# Mutational analysis of a nanobody designed against Alba

Target, the DNA/RNA-binding protein Alba from Methanococcus maripaludis: MDNIVYVGNKGVMNYVLAVITQFNSENAQEVIVKARGKAISRAVDVEEMVTKRFMPEVKIKEINLGTDHIQGEDGKSINVSTIEIILFK

Starting nanobody (VHH): QWQLVESGGGLVQAGGSLRLSCTASGFTVSRYVMGWYRQTAGNEREWVAFIFRNGKTIYADSVKGRFTISRDNAKNTVYLQMNSLKPEDTAVYYCAAREPRKVGSTHWGQGTPVTVSS

Structure prediction before any mutation:
């Protein structure tokens, strides 16, 4: 079963609730918070709210940074920063 | 058809208490992340409290220690007990049901107004 929460452009609490649900209602031991581009800041907010506010027993295991290379229809490359934040309890 | 019906709102003096109720039909509250939001004129709805399927609760800082969310599965109803009310708590309060495994899938009630006079 996937334990990944993809952070998009919705309000931060939508993703926080999804992460909490995975840990508390689905008995997950790890949850991965993933984001690209502008959503990276929100992913860090999601993580901090989980680890510092709502579930202090959850810790950051690993943070992976990267770049996706996406080609548009005009053939030009678009580079987008990525993050994976691995949370565990 | 899915329906959430809030009740219990009204006018109350600062320091007073109200209990809001939210009765669901068409679905079972225990299968969802249930919550309360509130909204003042000209502002976006802000979350107040959530109760998760396993019974865990979380609260916004502005209401922690004063408000309590609870669930009665037999009545298919969620409550918000609001104590030590302040004028800043004046708002329309909305019950919400959120899919536990899907981001952004929220069902709303019609809202119940609460006014706290100083």
């Amino acid at each position: 079963m996937d334990n990944i929460v993809y952070v998009g452009n919705k309000g931060v609490m939508n993703y926080v609730l999804a992460v909490i649900t995975q840990f508390n209602s689905e008995n997950a031991q790890e949850v991965i918070v993933k984001a690209r581009g502008k959503a990276i800041s929100r992913a860090v907010d999601v993580e901090e709210m989980v680890t510092k506010r709502f579930m202090p027993e959850v810790k950051i295991k690993e943070i992976n940074l990267g770049t996706d290379h996406i080609q548009g229809e005009d053939g030009k490359s678009i580079n987008v920063s990525t993050i994976e934040i691995i949370l565990f309890k | 058809q899915w329906q959430l019906v809030e009740s219990g709102g009204g006018l109350v003096q600062a320091g007073g208490s109200l209990r809001l109720s939210c009765t669901a039909s068409g679905f079972t509250v225990s299968r969802y992340v249930m919550g309360w939001y509130r909204q003042t004129a000209g502002n976006e709805r802000e979350w107040v409290a959530f109760i998760f399927r396993n019974g865990k609760t979380i609260y916004a800082d502005s209401v922690k220690g004063r408000f309590t969310i609870s669930r009665d599965n037999a009545k298919n109803t969620v409550y918000l007990q609001m104590n030590s009310l302040k004028p800043e708590d004046t708002a329309v309060y909305y019950c919400a049901a959120r899919e536990p495994r899907k981001v952004g899938s929220t069902h709303w009630g019609q809202g119940t107004p609460v006014t706290v006079s100083s």

The site was largely helical. Target Met13, Leu17, Ile20 and Phe54 formed a hydrophobic patch, covered by binder Trp47 from the framework and Phe50, Phe52, Lys56 and Ile58 from CDR2. Around it lay polar target residues, including Asn14, Asn24, Glu26 and Arg53. Numbering is sequential along each chain and follows no antibody scheme.

All structures were computed, and each effect came from comparing predicted interfaces, with nothing measured. Every design was made from, and compared with, the best one so far, called the working design.

1. With p.Arg98Leu in CDR3, the prediction was essentially unchanged, and the mutation was not kept. Leucine preserved the contact with target Leu17 but could not replace arginine's hydrogen bond to Asn14. The binder also lost its salt bridges to target Glu26, while new hydrogen bonds to Ser25 and Lys10 may have compensated.

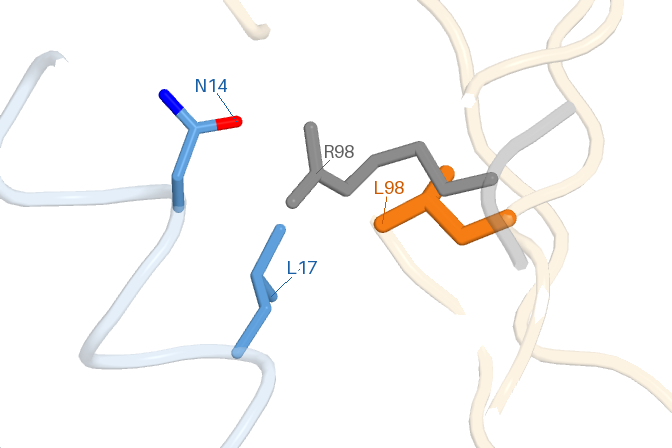
The p.Arg98Leu mutation, with the old side chain in gray, the new one in orange, and target Asn14 and Leu17 in blue. Dashes in these pictures mark polar contacts in a single prediction; the text goes by what most predictions agree on, which may be fewer bonds.

2. The CDR2 combination p.Phe50Met/p.Lys56Ile/p.Ile58Ala produced a large predicted loss. The original residues had rested against target Leu17, Ile20 and Phe54, respectively. The mutant could not be placed reliably on the target, so its contacts were unknown. Reduced coverage of the hydrophobic patch was a plausible cause, although no single mutation could be blamed.

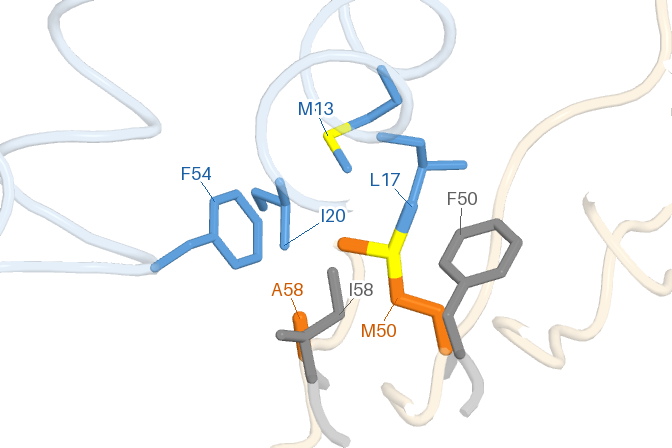
The p.Phe50Met/p.Ile58Ala mutations with target Met13, Leu17, Ile20 and Phe54.

3. The design carrying p.Asn54Ile/p.Arg98Tyr/p.Arg101Lys came out about level in the prediction and was set aside. Binder Ile54 and Tyr98 still touched target Asn24 and Leu17, but the hydrogen bonds from these positions to the Asn24 backbone and to Asn14 disappeared. Binder Lys101 kept the salt bridge to target Glu26 and added one to Asp2, possibly offsetting those losses.

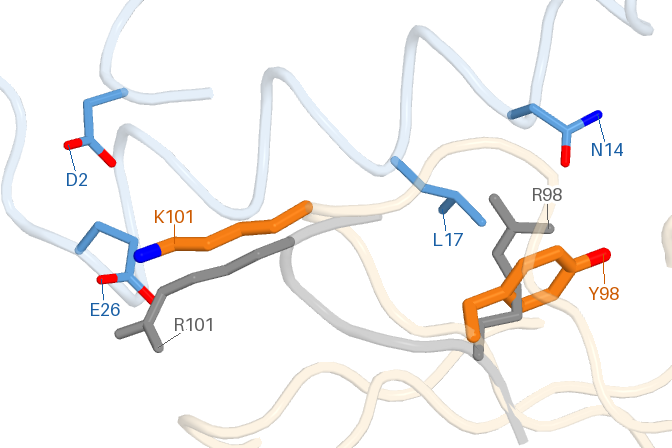
The p.Arg98Tyr/p.Arg101Lys mutations with target Asp2, Asn14, Leu17 and Glu26.

4. With p.Lys56Phe/p.Pro100Leu/p.Thr106Ser, the modelled interaction got stronger, and this became the working design. Binder Lys56 had touched target Ile20 and hydrogen-bonded to the Phe54 backbone. Phenylalanine gave up that bond but spread its ring across Ile20, Asn24 and Met55. In CDR3, Leu100 settled against target Thr21, which proline had only grazed, while position 106 made no lasting contact before or after. Broader packing probably helped, but this design alone did not separate the mutations.

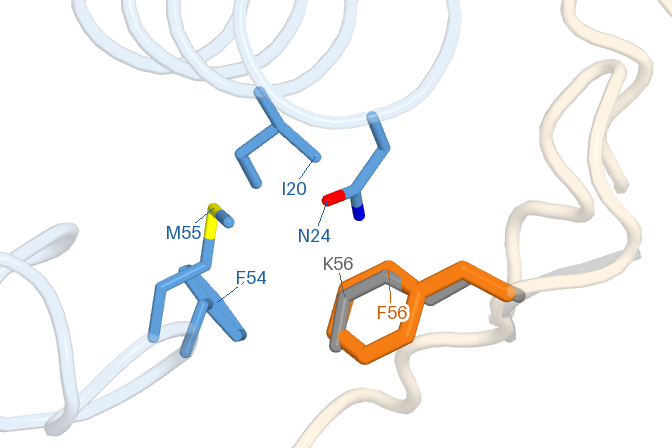
The p.Lys56Phe mutation with target Ile20, Asn24, Phe54 and Met55.

5. The predicted effect of p.Phe56Leu was negative. Leucine reached target Asn24 but no longer Ile20 or Met55, suggesting that a smaller hydrophobic side chain could not span this surface. A new hydrogen bond from binder Asn54 to target Asn24 and a restored salt bridge from binder Arg101 to target Glu26 did not make up the difference.

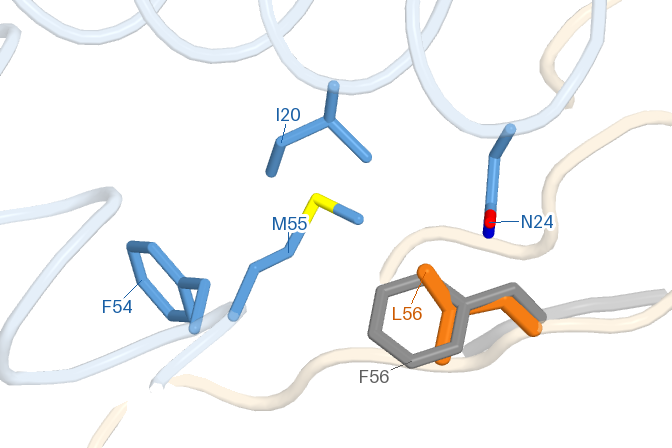
The p.Phe56Leu mutation with target Ile20, Asn24, Phe54 and Met55.

6. Combining p.Arg53Thr/p.Glu99Asp/p.Leu100Pro made little difference to the prediction, and the working design stood. In CDR2, threonine formed a hydrogen bond to target Ser25, against which arginine had simply rested. Binder position 99 had no persistent contact with either acidic side chain, and Pro100 largely withdrew from target Thr21. Small opposing effects may have cancelled.

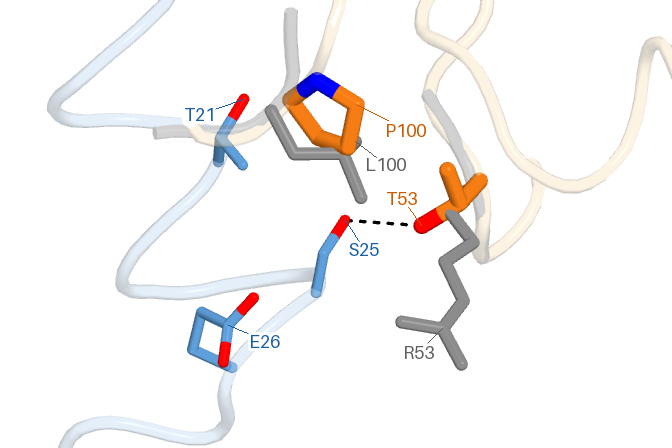
The p.Arg53Thr/p.Leu100Pro mutations with target Thr21, Ser25 and Glu26.

7. On its own, the reversion p.Leu100Pro had a roughly neutral predicted effect, and leucine was retained. Contact with target Thr21 faded, while binder Arg98 engaged target Asn14 more fully and binder Arg101 paired with target Glu26. Since Leu100 appeared dispensable and Ser106 made no stable contact, Phe56 was the likeliest source of the gain in design 4.

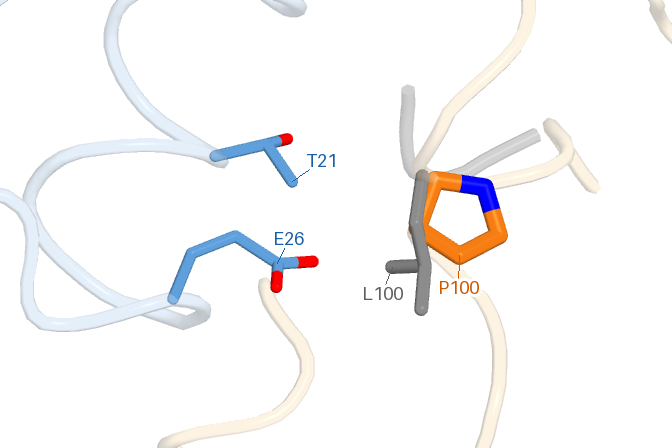
The p.Leu100Pro mutation with target Thr21 and Glu26.

8. A slight predicted loss followed p.Phe56Met/p.Leu100Thr/p.Arg101Phe. Binder Met56 held on to target Ile20 but not Asn24 or Met55. Binder Thr100 still met target Thr21, and Phe101 lay against target Gln22 and Glu26, where arginine had made no consistent contact in the working design. Narrower coverage at position 56 may again have mattered, as may the lost hydrogen bond from binder Asn54 to the target Asn24 backbone.

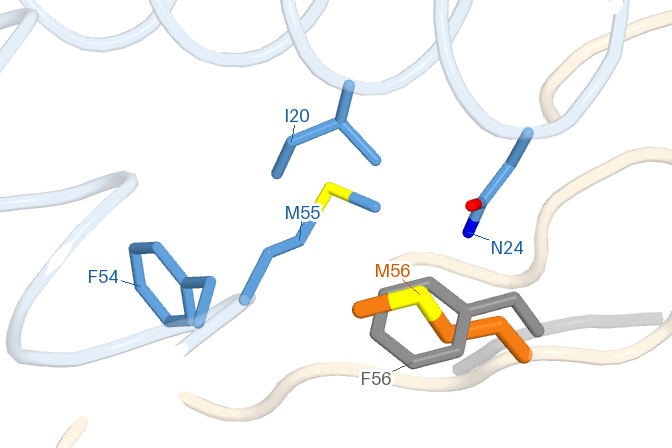
The p.Phe56Met mutation with target Ile20, Asn24, Phe54 and Met55.

9. The CDR1 mutation p.Val33Glu came out behind in the prediction. Valine had only brushed target Thr21, whereas glutamate pressed against it and hydrogen-bonded to both Thr21 and Ser25. Binder Arg98 also exchanged its bond to target Asn14 for bonds to Thr21 and the Leu17 backbone. The cost of partly burying a charge, or of redirecting Arg98, may have outweighed the added hydrogen bonds.

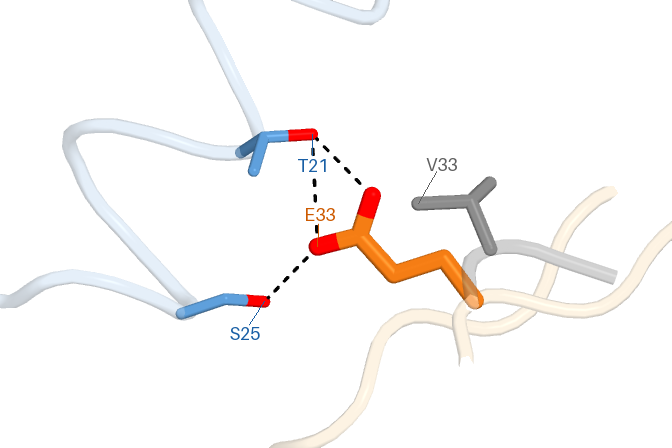
The p.Val33Glu mutation with target Thr21 and Ser25.

10. Introducing p.Arg53Tyr into the binder weakened the modelled interaction. Tyrosine gave up arginine's contact with target Ser25 and scarcely reached Thr21. Its neighbours suffered too: binder Phe52 left target Thr21, and binder Asn54 lost its bond to the target Asn24 backbone. A bulky, rigid ring seemed to fit poorly at this point in CDR2.

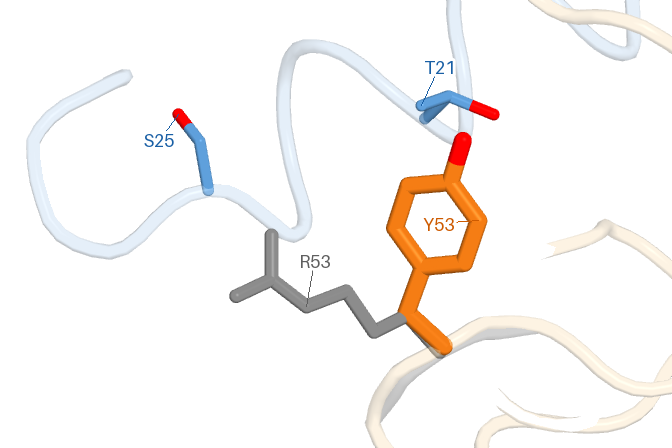
The p.Arg53Tyr mutation with target Thr21 and Ser25.

11. For p.Ile58Met, the predicted effect was strongly negative. Methionine kept isoleucine's contact with target Phe54 and also reached Leu17 and Ile20, but binder Phe56 came away from target Asn24 and Met55. The longer side chain may have crowded the nearby ring out of position, extending its own contacts at the expense of more useful ones.

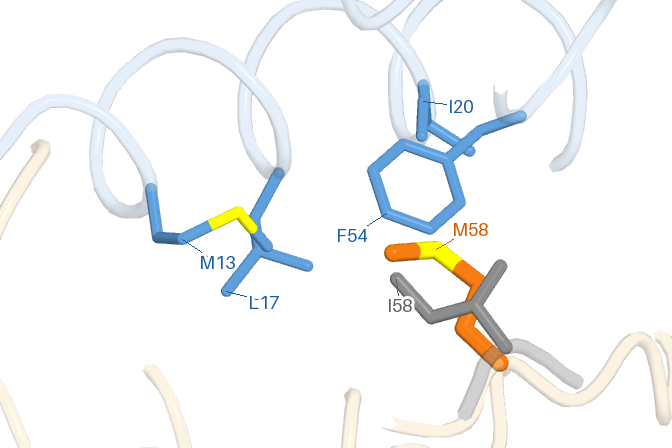
The p.Ile58Met mutation with target Met13, Leu17, Ile20 and Phe54.

12. The p.Arg53Pro/p.Phe56Leu/p.Leu100Asn design fell behind in the prediction. Binder Pro53 and Asn100 maintained the contacts with target Ser25 and Thr21, but Leu56 only skimmed target Ile20 and Asn24 and missed Met55. Binder Asn54 also lost its bond to the target backbone. The result agreed with design 5, where p.Phe56Leu alone had been enough for a loss.

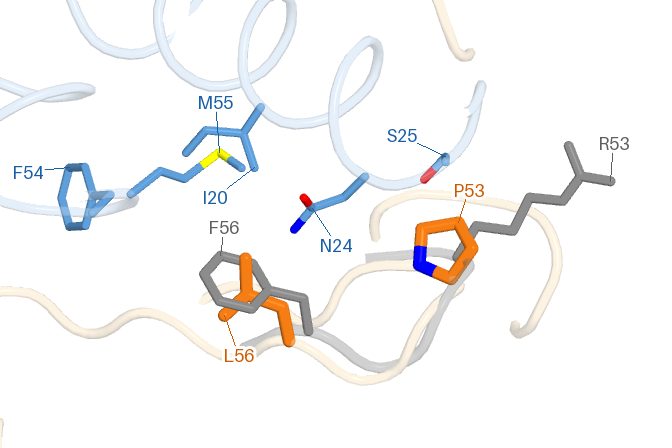
The p.Arg53Pro/p.Phe56Leu mutations with target Ile20, Asn24, Ser25, Phe54 and Met55.

13. The CDR1 mutation p.Val33Pro gave a predicted gain and entered the working design. Proline sat against target Thr21, which valine had hardly reached, without bringing in a charge as glutamate had. CDR2 contacts shifted as well: binder Phe52 traded target Leu17 for Asn24, and the backbones of binder Arg53 and Asn54 hydrogen-bonded to target Ser25 and the Asn24 backbone, respectively. The compact ring may have let the adjacent loop seat more closely.

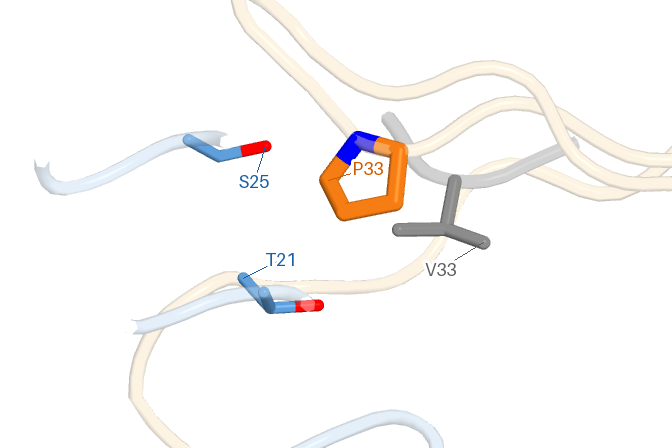
The p.Val33Pro mutation with target Thr21 and Ser25.

14. With p.Pro33Ile/p.Arg53Thr/p.Arg98His, the modelled interaction stayed about as strong, and none of the mutations was adopted. Binder position 33 switched from target Thr21 to Leu17, and Thr53 bonded to target Ser25 through its side chain in place of the backbone. Binder His98 remained on target Leu17 but lost arginine's hydrogen bonds to Asn14. The contacts did not clearly explain the even result.

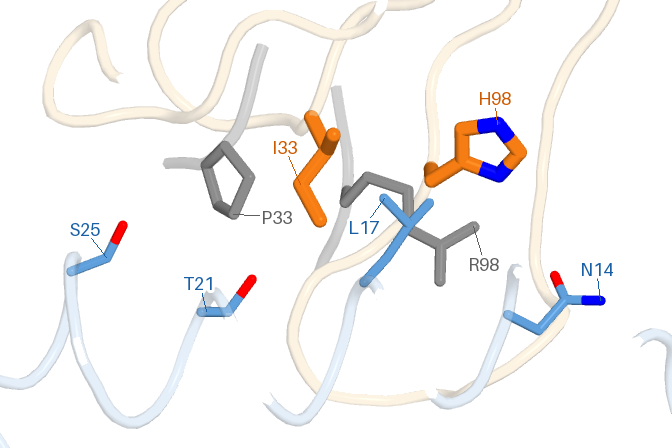
The p.Pro33Ile/p.Arg98His mutations with target Asn14, Leu17, Thr21 and Ser25.

15. The binder carrying p.Arg53Ser came out ahead in the prediction and became the working design. Serine preserved both the packing and the backbone hydrogen bond to target Ser25, and added a bond through its hydroxyl, with no changes elsewhere. A small polar side chain appeared to suit this spot. Threonine had also bonded to Ser25 in designs 6 and 14 without a gain, but it had lacked the backbone bond and come with other mutations.

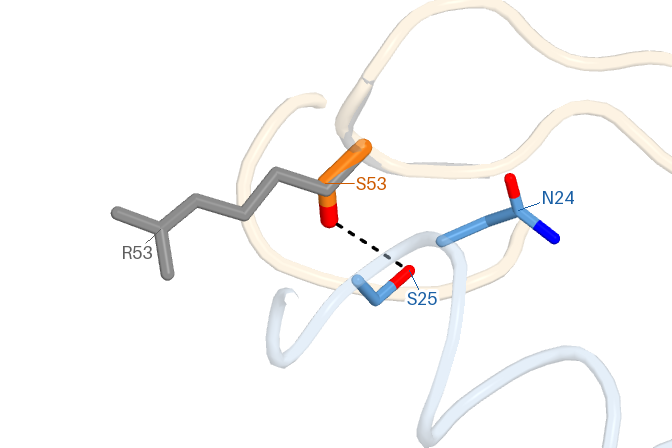
The p.Arg53Ser mutation with target Asn24 and Ser25.

16. The mutation p.Phe56Tyr led to a predicted loss and was not kept. Tyrosine covered target Ile20, Asn24 and Met55 as phenylalanine had, and added a hydrogen bond to the Phe54 backbone. However, binder Ile58 left target Ile20, binder Arg98 lost a bond to target Asn14, and binder Lys64 approached the likewise positive target Arg53. Accommodating the hydroxyl may have shifted the binder unfavorably.

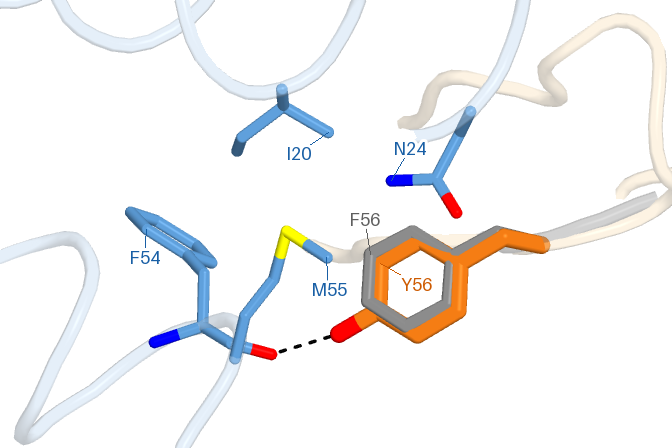
The p.Phe56Tyr mutation with target Ile20, Asn24, Phe54 and Met55.

The best overall was design 15, which carried p.Val33Pro/p.Arg53Ser/p.Lys56Phe/p.Pro100Leu/p.Thr106Ser. It came out far ahead of the starting nanobody in the prediction, and its interface was modelled with confidence.

Final sequence: QWQLVESGGGLVQAGGSLRLSCTASGFTVSRYPMGWYRQTAGNEREWVAFIFSNGFTIYADSVKGRFTISRDNAKNTVYLQMNSLKPEDTAVYYCAARELRKVGSSHWGQGTPVTVSS

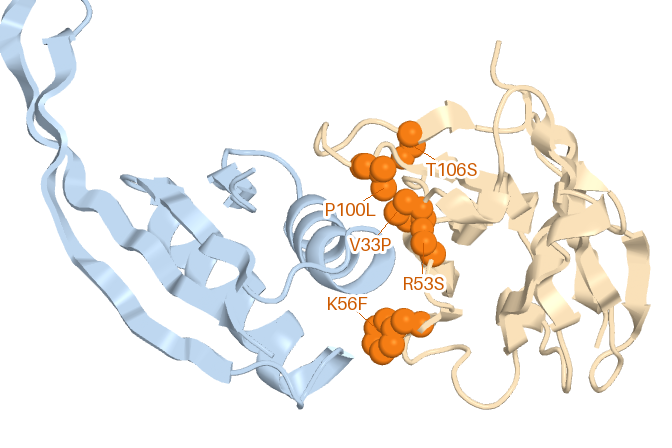
The final complex, with the target in pale blue, the binder in pale orange, and side chains that differ from the start as orange spheres.

Against this target, the predictions favored a close hydrophobic fit over Met13, Leu17, Ile20, Phe54 and Met55, supplied by binder Trp47, Phe50, Phe52, Phe56 and Ile58. Phenylalanine was preferred at position 56 and isoleucine at 58. Beside that patch, at target Thr21, Asn24 and Ser25, they favored a compact, uncharged proline at binder position 33 and a small, hydrogen-bonding serine at 53, with the CDR2 backbone near enough to form bonds of its own.

CDR3 seemed more tolerant. Binder Arg98 bonded to target Asn14 and binder Arg101 paired with target Glu26, yet several replacements at positions 98, 100 and 101 left the prediction about level. The salt bridge from binder Asp61 to target Arg53 and the contacts of binder Val103 with target Asn14 and Tyr15 were never probed by mutation.

The predictions argued against leucine or tyrosine at binder position 56, methionine at 58, glutamate at 33 and tyrosine at 53. Several of these made new contacts while disturbing others, so the favored side chains were those that fitted their own spot and kept the rest of CDR2 seated on the target.